User: The target is Ubiquitin Mut7-C domain-containing protein: MKIKVHLFGKLKELFQEEKSGDSYCIVINAKHQDTIQDVIKKIGISPKEISHAFLNHQYSSLDRKAKDKARLALFGRDMALIYGQYFPKIKD

The starting antibody Fv, numbered sequentially along each chain, is: VH: QVQLKQSGAELVRPGASVKLSCKASGYNFTKYFMNWLKKRPGQGLEWIARIFPKFSYIYYNENFKDKATLTAEKSSSNVYMQLSSLTSEDSAVYFCARNSGVGPGINRLTMDVWGTGTTVTVSS VL: DIVMTQSQKFMSTSGGDRVSITCKTSQNVGNQIAWFQQKPGQSPKLLIYSASKRYTGVSDRFTGSGSGTEFIFTISYAQSEDLADYFCHQYGTFPPTFGAGTKLELK

Here is the predicted structure of the unmutated complex.
């Protein structure tokens, strides 16, 4: 399956030389059973460098399974999740 | 012009440590990953680790996490790899290689500029 | 880790012929394949990335094709300066891995 991964903050600098826009998008191939954490590892980023993640615009734990053709937003530790206490964190 | 200059050949004893260097020039050193790779005769290259100097993000191959330690010195544009507890299995040519400047995104994870290699020989 | 298999360790050319080198991957890597040339005593040189895109300054005699798990590198008119080791590399899944290489020799 294919996942569109949007990289924010410090994470995007790993994939482009020049700063361009607020995020950078890559497409990654993943297996049917991969979690968000598995996708992060396939890219070659440590989960420790992830502040928070959204899958299809839903605030998500890294244990959540990835979905085919999904949008995955990954935020570096230089970015805070403002008002995060008001968003349910999806695990399924 | 983009260049990676590696330190000279090393002859070392089993159990010792060695520190290899890779000096970058001709580009913005802190904005590219630097990789280290191992080459032994008759085998494919083995990827050891990479460092992103701007943030000191370091990613190791699991097989080398207890063998190799990467550091960077931004002021001199140097990346170092220390190899510890050397055995005959560590005798090899070691390359540094910059991640690519070709195309954005995932293509930056291939390697376009390589150092000349450093031969490490662990005496038996 | 993704295993990269180049089934031919050696290939021969008499000059001017078409040479094709295969690389198979143990898992789907999309198009995140590169091909390198290495001559004795020299550093590897990047020839092809993204499976089929030539690196800057690389002759159009060198082409790449394939996707997923099977990739082909082709030299359309082999010349004496093309005698080298050629290896594939995947960078689509961490950790990056390499083929053992195919050595192109004179007949």
């Amino acid at each position: 399956m294919k996942i569109k991964v949007h990289l924010f903050g410090k994470l995007k600098e790993l994939f482009q030389e020049e700063k361009s826009g607020d995020s950078y998008c890559i497409v990654i191939n993943a297996k049917h059973q991969d979690t968000i954490q598995d996708v992060i590892k396939k890219i070659g980023i440590s989960p420790k460098e992830i502040s928070h993640a959204f899958l299809n615009h839903q605030y998500s734990s890294l244990d959540r399974k990835a979905k085919d053709k999904a949008r995955l937003a990954l935020f570096g530790r230089d970015m805070a999740l403002i008002y995060g206490q008001y968003f349910p964190k999806i695990k399924d | 012009q983009v260049q990676l200059k590696q330190s000279g050949a090393e002859l070392v004893r089993p159990g010792a440590s060695v520190k290899l260097s890779c000096k970058a020039s001709g580009y913005n050193f802190t904005k590219y990953f630097m990789n280290w790779l191992k080459k032994r005769p008759g085998q494919g290259l083995e990827w050891i680790a990479r460092i992103f100097p701007k943030f000191s993000y370091i990613y190791y191959n699991e097989n080398f996490k207890d063998k190799a330690t990467l550091t960077a010195e931004k002021s001199s544009s140097n990346v170092y790899m220390q190899l510890s507890s050397l055995t005959s299995e560590d005798s090899a040519v070691y390359f540094c290689a910059r991640n690519s400047g070709v195309g954005p995104g995932i293509n930056r994870l291939t390697m376009d500029v390589w150092g000349t290699g450093t031969t490490v020989t662990v005496s038996s | 880790d993704i295993v990269m298999t180049q089934s031919q360790k050696f290939m021969s050319t008499s000059g001017g012929d078409r040479v094709s080198i295969t690389c198979k991957t143990s898992q789907n890597v999309g198009n995140q394949i590169a091909w390198f040339q290495q001559k004795p005593g020299q550093s590897p040189k990047l020839l092809i990335y993204s499976a089929s895109k030539r690196y800057t300054g690389v002759s159009d005699r060198f082409t790449g094709s394939g996707s997923g798990t099977e990739f082909i590198f082709t030299i359309s008119y082999a010349q004496s300066e093309d005698l080298a080791d050629y290896f594939c590399h995947q960078y689509g899944t961490f950790p990056p891995t390499f083929g053992a290489g195919t050595k192109l020799e004179l007949k």

Expert: The structures here are modelled, so every effect on binding is a prediction, not a measurement.

User: Heavy-chain Tyr57 rests against target Leu14 and Glu49. Is tyrosine 57 to phenylalanine a downgrade from the starting design?

Expert: Yes, a large predicted downgrade. The model finds no reliable binding pose. Only the hydroxyl is removed, so it may suit the polar surroundings of Glu49, though it showed no hydrogen bond to the target.

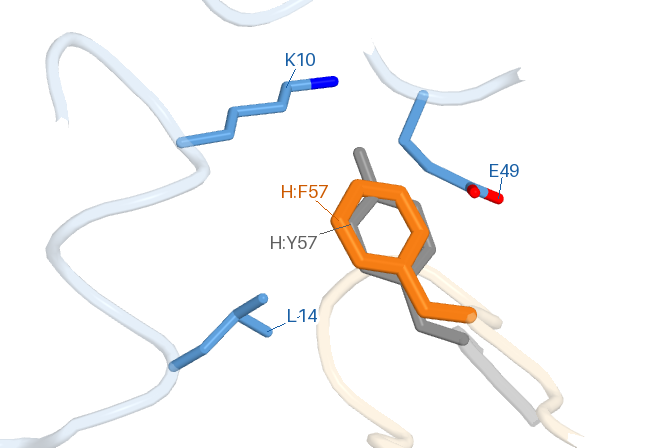
Heavy-chain tyrosine 57 to phenylalanine near target Lys10, Leu14 and Glu49, with the old side chain gray, the new one orange and target residues blue. Here and below, any dashes link polar atoms that lie close in one sampled model; the text goes by what most predictions agree on, which may be fewer bonds.

User: Heavy-chain Gly101 has no steady target contact. Does glycine 101 to lysine enhance affinity?

Expert: Yes, predicted affinity is enhanced, making this the best design so far. Lys101 hydrogen-bonds to the backbone of target Glu13 and Gln16 and lies against Phe15 and Gln16. Its long, positively charged side chain probably reaches backbone oxygens that glycine cannot.

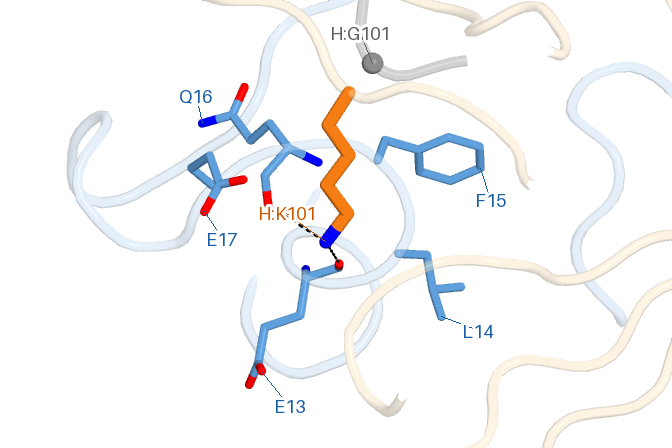
Heavy-chain glycine 101 to lysine, with target Glu13 through Glu17.

User: Heavy-chain Phe52 contacts target Leu14, and heavy-chain Asn107 makes a backbone hydrogen bond with target Tyr24. Do phenylalanine 52 to valine and asparagine 107 to glycine together make a weaker or stronger partner?

Expert: Much weaker, the prediction suggests, with no dependable pose. Valine may cover Leu14 poorly, and glycine may loosen the CDR-H3 loop, but the two effects cannot be separated.

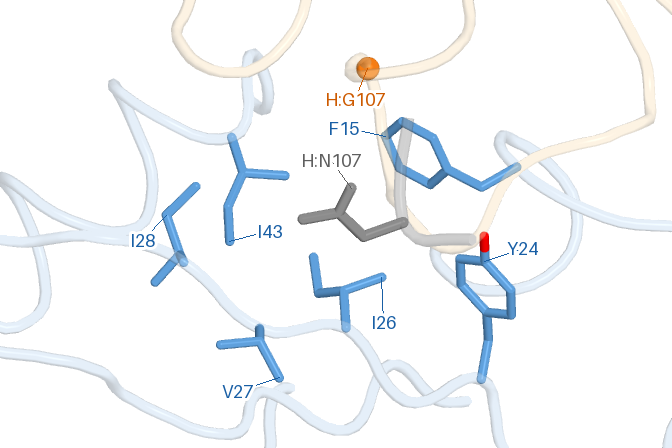
Heavy-chain asparagine 107 to glycine, overlaid on the earlier pose, with target residues including Tyr24 and Ile26.

User: Does heavy-chain asparagine 107 to isoleucine, at that same contact with target Tyr24, make a better or worse binder?

Expert: Neither; predicted binding stays comparable, and Asn107 is kept. Ile107 has no steady contact, while heavy-chain Tyr59 trades target Glu49 for Lys41. The bond to Tyr24 seems dispensable here.

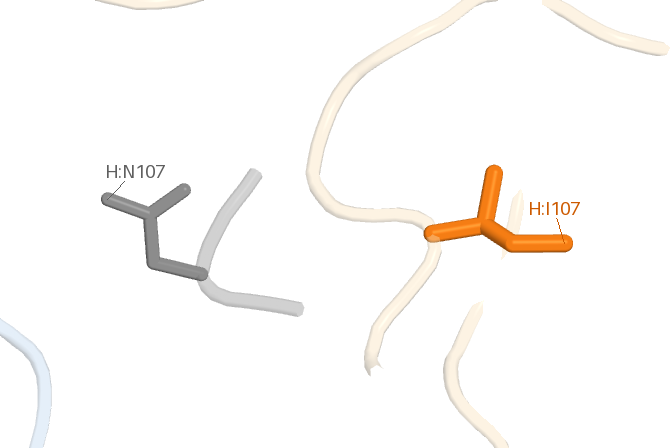
Heavy-chain asparagine 107 to isoleucine, with the earlier binder overlaid on the new pose.

User: Light-chain Phe94 lies against target Lys42 and Gly44, with a backbone-to-backbone hydrogen bond to Lys42. What does phenylalanine 94 to lysine do?

Expert: Decline, and a steep one in the prediction. No convincing pose emerges. Lysine probably sacrifices the ring's flat packing surface while bringing positive charge near target Lys41 and Lys42.

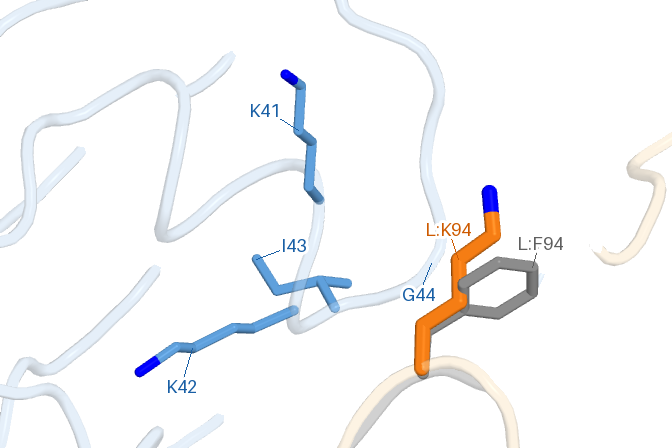
Light-chain phenylalanine 94 to lysine, overlaid on the earlier pose, with target Lys41 through Gly44.

User: Heavy-chain Val102 makes no consistent target contact. Is valine 102 to leucine a downgrade?

Expert: No, essentially a lateral move in the prediction, and it is not kept. Leucine finds no partner either, which likely explains the similar result, although heavy-chain Lys101 loses its bond to the backbone of target Gln16.

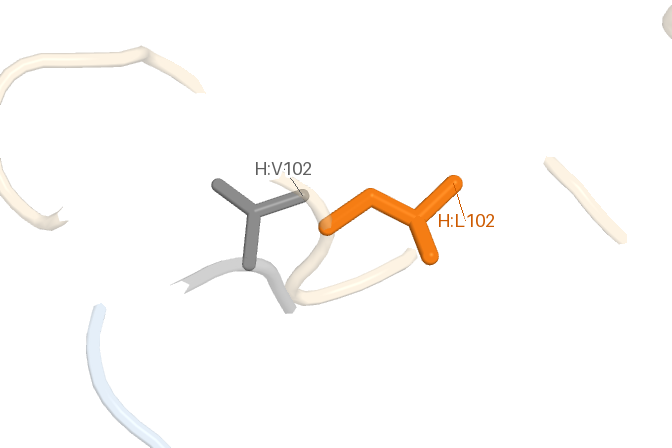
Heavy-chain valine 102 to leucine.

User: Heavy-chain Ser100 also lacks a steady contact. Does serine 100 to valine enhance affinity?

Expert: Yes, modelled affinity rises, and this becomes the best design so far. Val100 only grazes target Gln16, but heavy-chain Tyr32 now rests on that residue. Heavy-chain Tyr59 leaves target Glu49 and bonds to the Lys41 backbone, while heavy-chain Lys101 lets go of target Glu13. Branched valine may act indirectly, by steadying the loop.

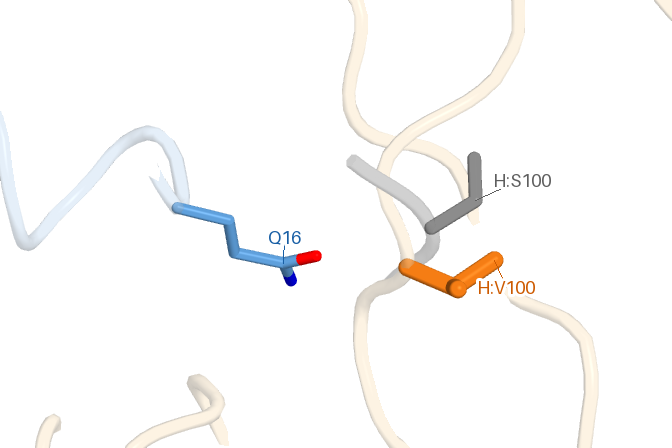
Heavy-chain serine 100 to valine, with target Gln16.

User: Heavy-chain Ile58 just brushes target Ser46. Does isoleucine 58 to threonine make a weaker or stronger partner?

Expert: Weaker, by the prediction, so Ile58 stays. Threonine brushes Ser46 too, leaving the loss unexplained by contacts. Isoleucine may support the neighbouring heavy-chain Tyr57 and Tyr59.

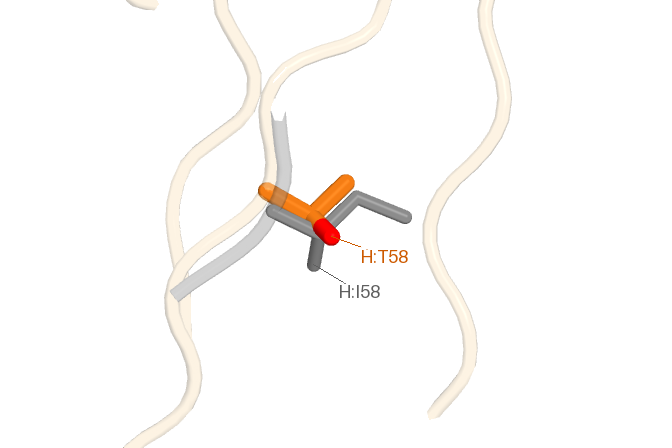
Heavy-chain isoleucine 58 to threonine.

User: Heavy-chain Phe55 sits against target Lys10 and Glu13. Does phenylalanine 55 to tyrosine give a better or worse binder?

Expert: Neither; computed binding is comparable, and Phe55 remains. Tyrosine preserves the packing and adds a hydrogen bond to Glu13, which may merely replace bonds to water.

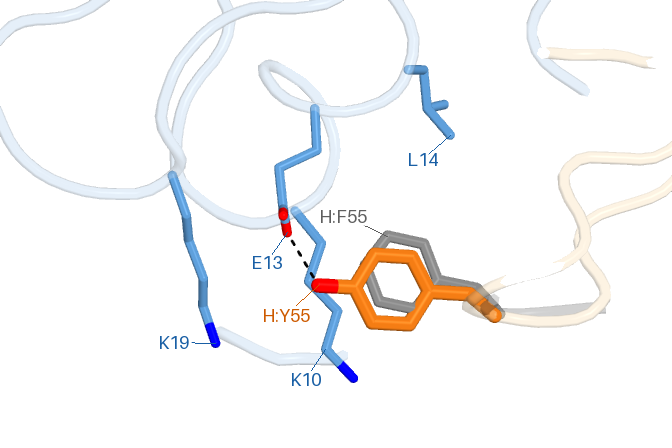
Heavy-chain phenylalanine 55 to tyrosine, with target Lys10, Glu13, Leu14 and Lys19.

User: Heavy-chain Arg50 touches target Gly44 and hydrogen-bonds to its backbone, while heavy-chain Arg108 has no steady contact at this stage. What follows from arginine 50 to lysine with arginine 108 to glycine?

Expert: Decline, predicted to be large, so both arginines stay. Neither new residue holds the target, the pose shifts, and heavy-chain Tyr59 loses target Lys41. Lysine may fail to replace arginine's broad hydrogen-bonding tip, or glycine may slacken the loop; neither substitution can be singled out.

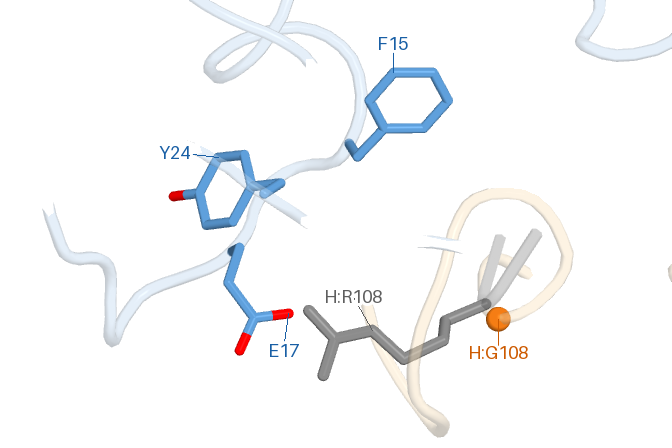
Heavy-chain arginine 108 to glycine, with target Phe15, Glu17 and Tyr24.

User: Heavy-chain Phe55 still contacts target Lys10 and Glu13, and heavy-chain Val102 has no steady partner. Is combining phenylalanine 55 to tyrosine with valine 102 to leucine a downgrade?

Expert: Yes, a predicted downgrade, and the pair is dropped. Tyr55 again bonds to Glu13 and Leu102 stays unengaged, but heavy-chain Tyr32 and Asn99 lose target Gln16. Each substitution was neutral alone, though leucine's result predates Val100, so small loop adjustments may be clashing.

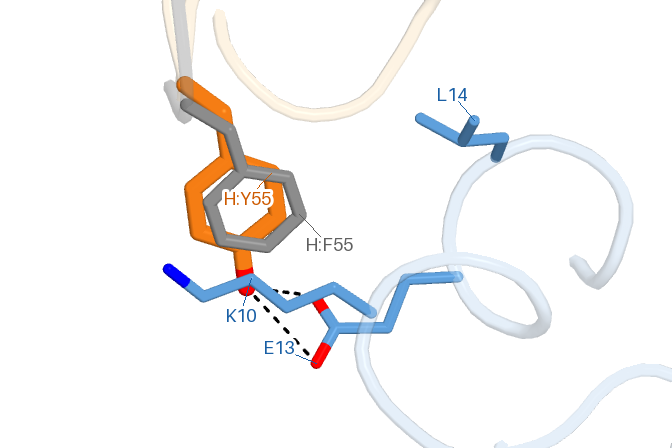
Heavy-chain phenylalanine 55 to tyrosine in the paired candidate, with target Lys10, Glu13 and Leu14.

User: Light-chain Thr93 lightly touches target Lys42. Does threonine 93 to valine enhance affinity?

Expert: No, predicted affinity is diminished, so Thr93 stays. Valine makes the same faint contact, which explains little. The two are similar in shape, suggesting that the hydroxyl suits this polar spot.

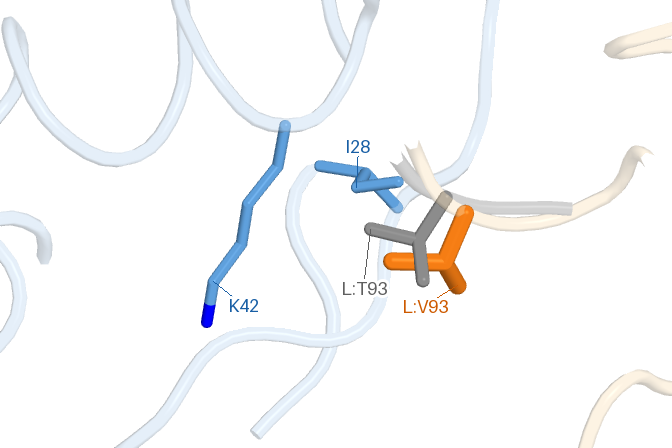
Light-chain threonine 93 to valine, with target Ile28 and Lys42.

User: Heavy-chain Ile106 lies against target Ile26 and Val27, and light-chain Gly92 grazes target Ile28. Do isoleucine 106 to serine and glycine 92 to alanine make a weaker or stronger partner?

Expert: Stronger, the model indicates, and this is now the best design so far. Ser106 makes a backbone hydrogen bond with target Tyr24, while Ala92 still only grazes Ile28. Heavy-chain Asn107 settles against Tyr24, and heavy-chain Lys101 bonds to Tyr24 and the target Phe15 backbone. The smaller serine may let the loop reseat, but credit belongs to the pair.

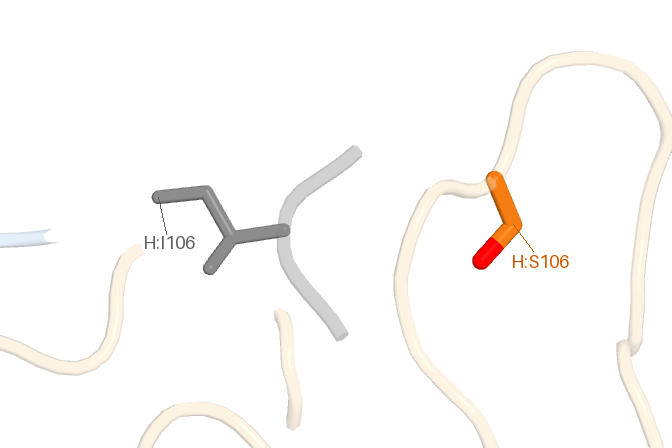
Heavy-chain isoleucine 106 to serine, with the earlier binder overlaid on the new pose.

User: Heavy-chain Asn99 forms a backbone hydrogen bond with target Gln16. Does asparagine 99 to methionine give a better or worse binder?

Expert: Neither; predicted binding is comparable, and Asn99 is retained. Methionine keeps the bond, presumably because it needs no particular side chain here, though heavy-chain Lys101 loses its bond to target Tyr24.

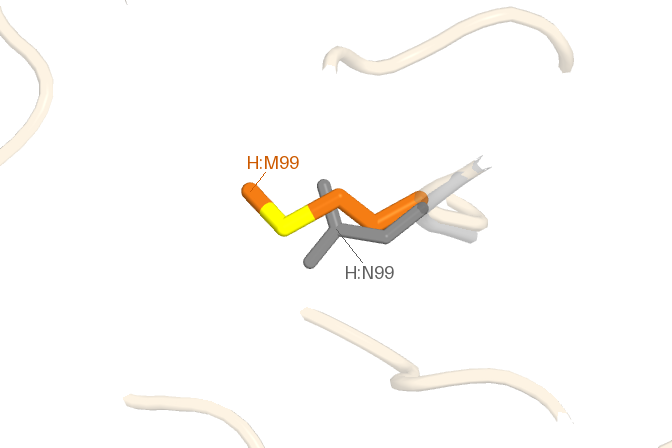
Heavy-chain asparagine 99 to methionine.

User: Heavy-chain Lys31 skims target Gln16. What does lysine 31 to glutamine do?

Expert: Decline, as predicted, so Lys31 stays. Glutamine also skims Gln16, while heavy-chain Phe55 loses target Leu14. The positive charge may have complemented target Glu13 and Glu17 from a distance.

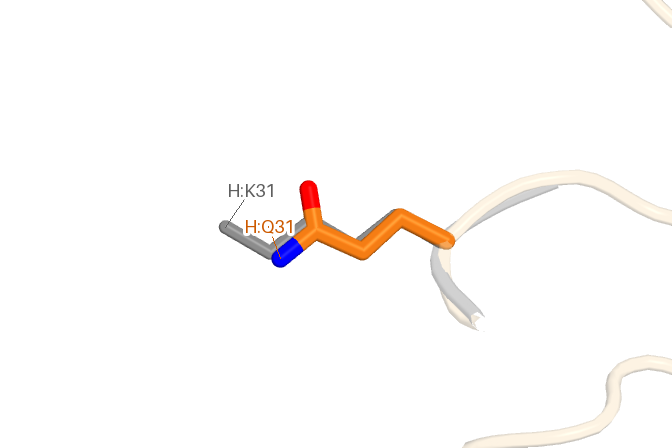
Heavy-chain lysine 31 to glutamine.

User: Which design comes out best, and what does this target want?

Expert: The best carries heavy-chain serine 100 to valine, glycine 101 to lysine and isoleucine 106 to serine, plus light-chain glycine 92 to alanine. It is predicted to bind far better than the start, with a confidently modelled interface: VH: QVQLKQSGAELVRPGASVKLSCKASGYNFTKYFMNWLKKRPGQGLEWIARIFPKFSYIYYNENFKDKATLTAEKSSSNVYMQLSSLTSEDSAVYFCARNVKVGPGSNRLTMDVWGTGTTVTVSS VL: DIVMTQSQKFMSTSGGDRVSITCKTSQNVGNQIAWFQQKPGQSPKLLIYSASKRYTGVSDRFTGSGSGTEFIFTISYAQSEDLADYFCHQYATFPPTFGAGTKLELK

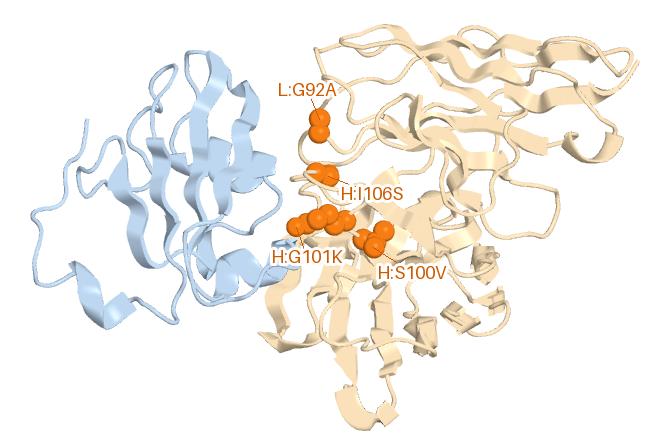
The final complex, with the target pale blue, the binder pale orange and the substituted side chains as orange spheres.

The predictions favor aromatic cover for target Leu14, supplied by heavy-chain Phe33, Phe52, Phe55 and Tyr57. They favor positive charge near the target's glutamates, where heavy-chain Lys54 pairs with Glu13 and Lys101 with Glu17. Target Lys41 through Gly44 suit backbone hydrogen bonds and packing from heavy-chain Arg50 and Tyr59 and light-chain Thr93 and Phe94. In CDR-H3, valine is favored at 100, as is serine at 106 when accompanied by light-chain Ala92.

They disfavor removing the hydroxyl of heavy-chain Tyr57 or light-chain Thr93, putting lysine at light-chain 94, and replacing even the lightly touching heavy-chain Lys31 and Ile58 with glutamine and threonine. Both pairs that introduce glycine into CDR-H3 fare poorly, and individually neutral substitutions are not necessarily safe to combine.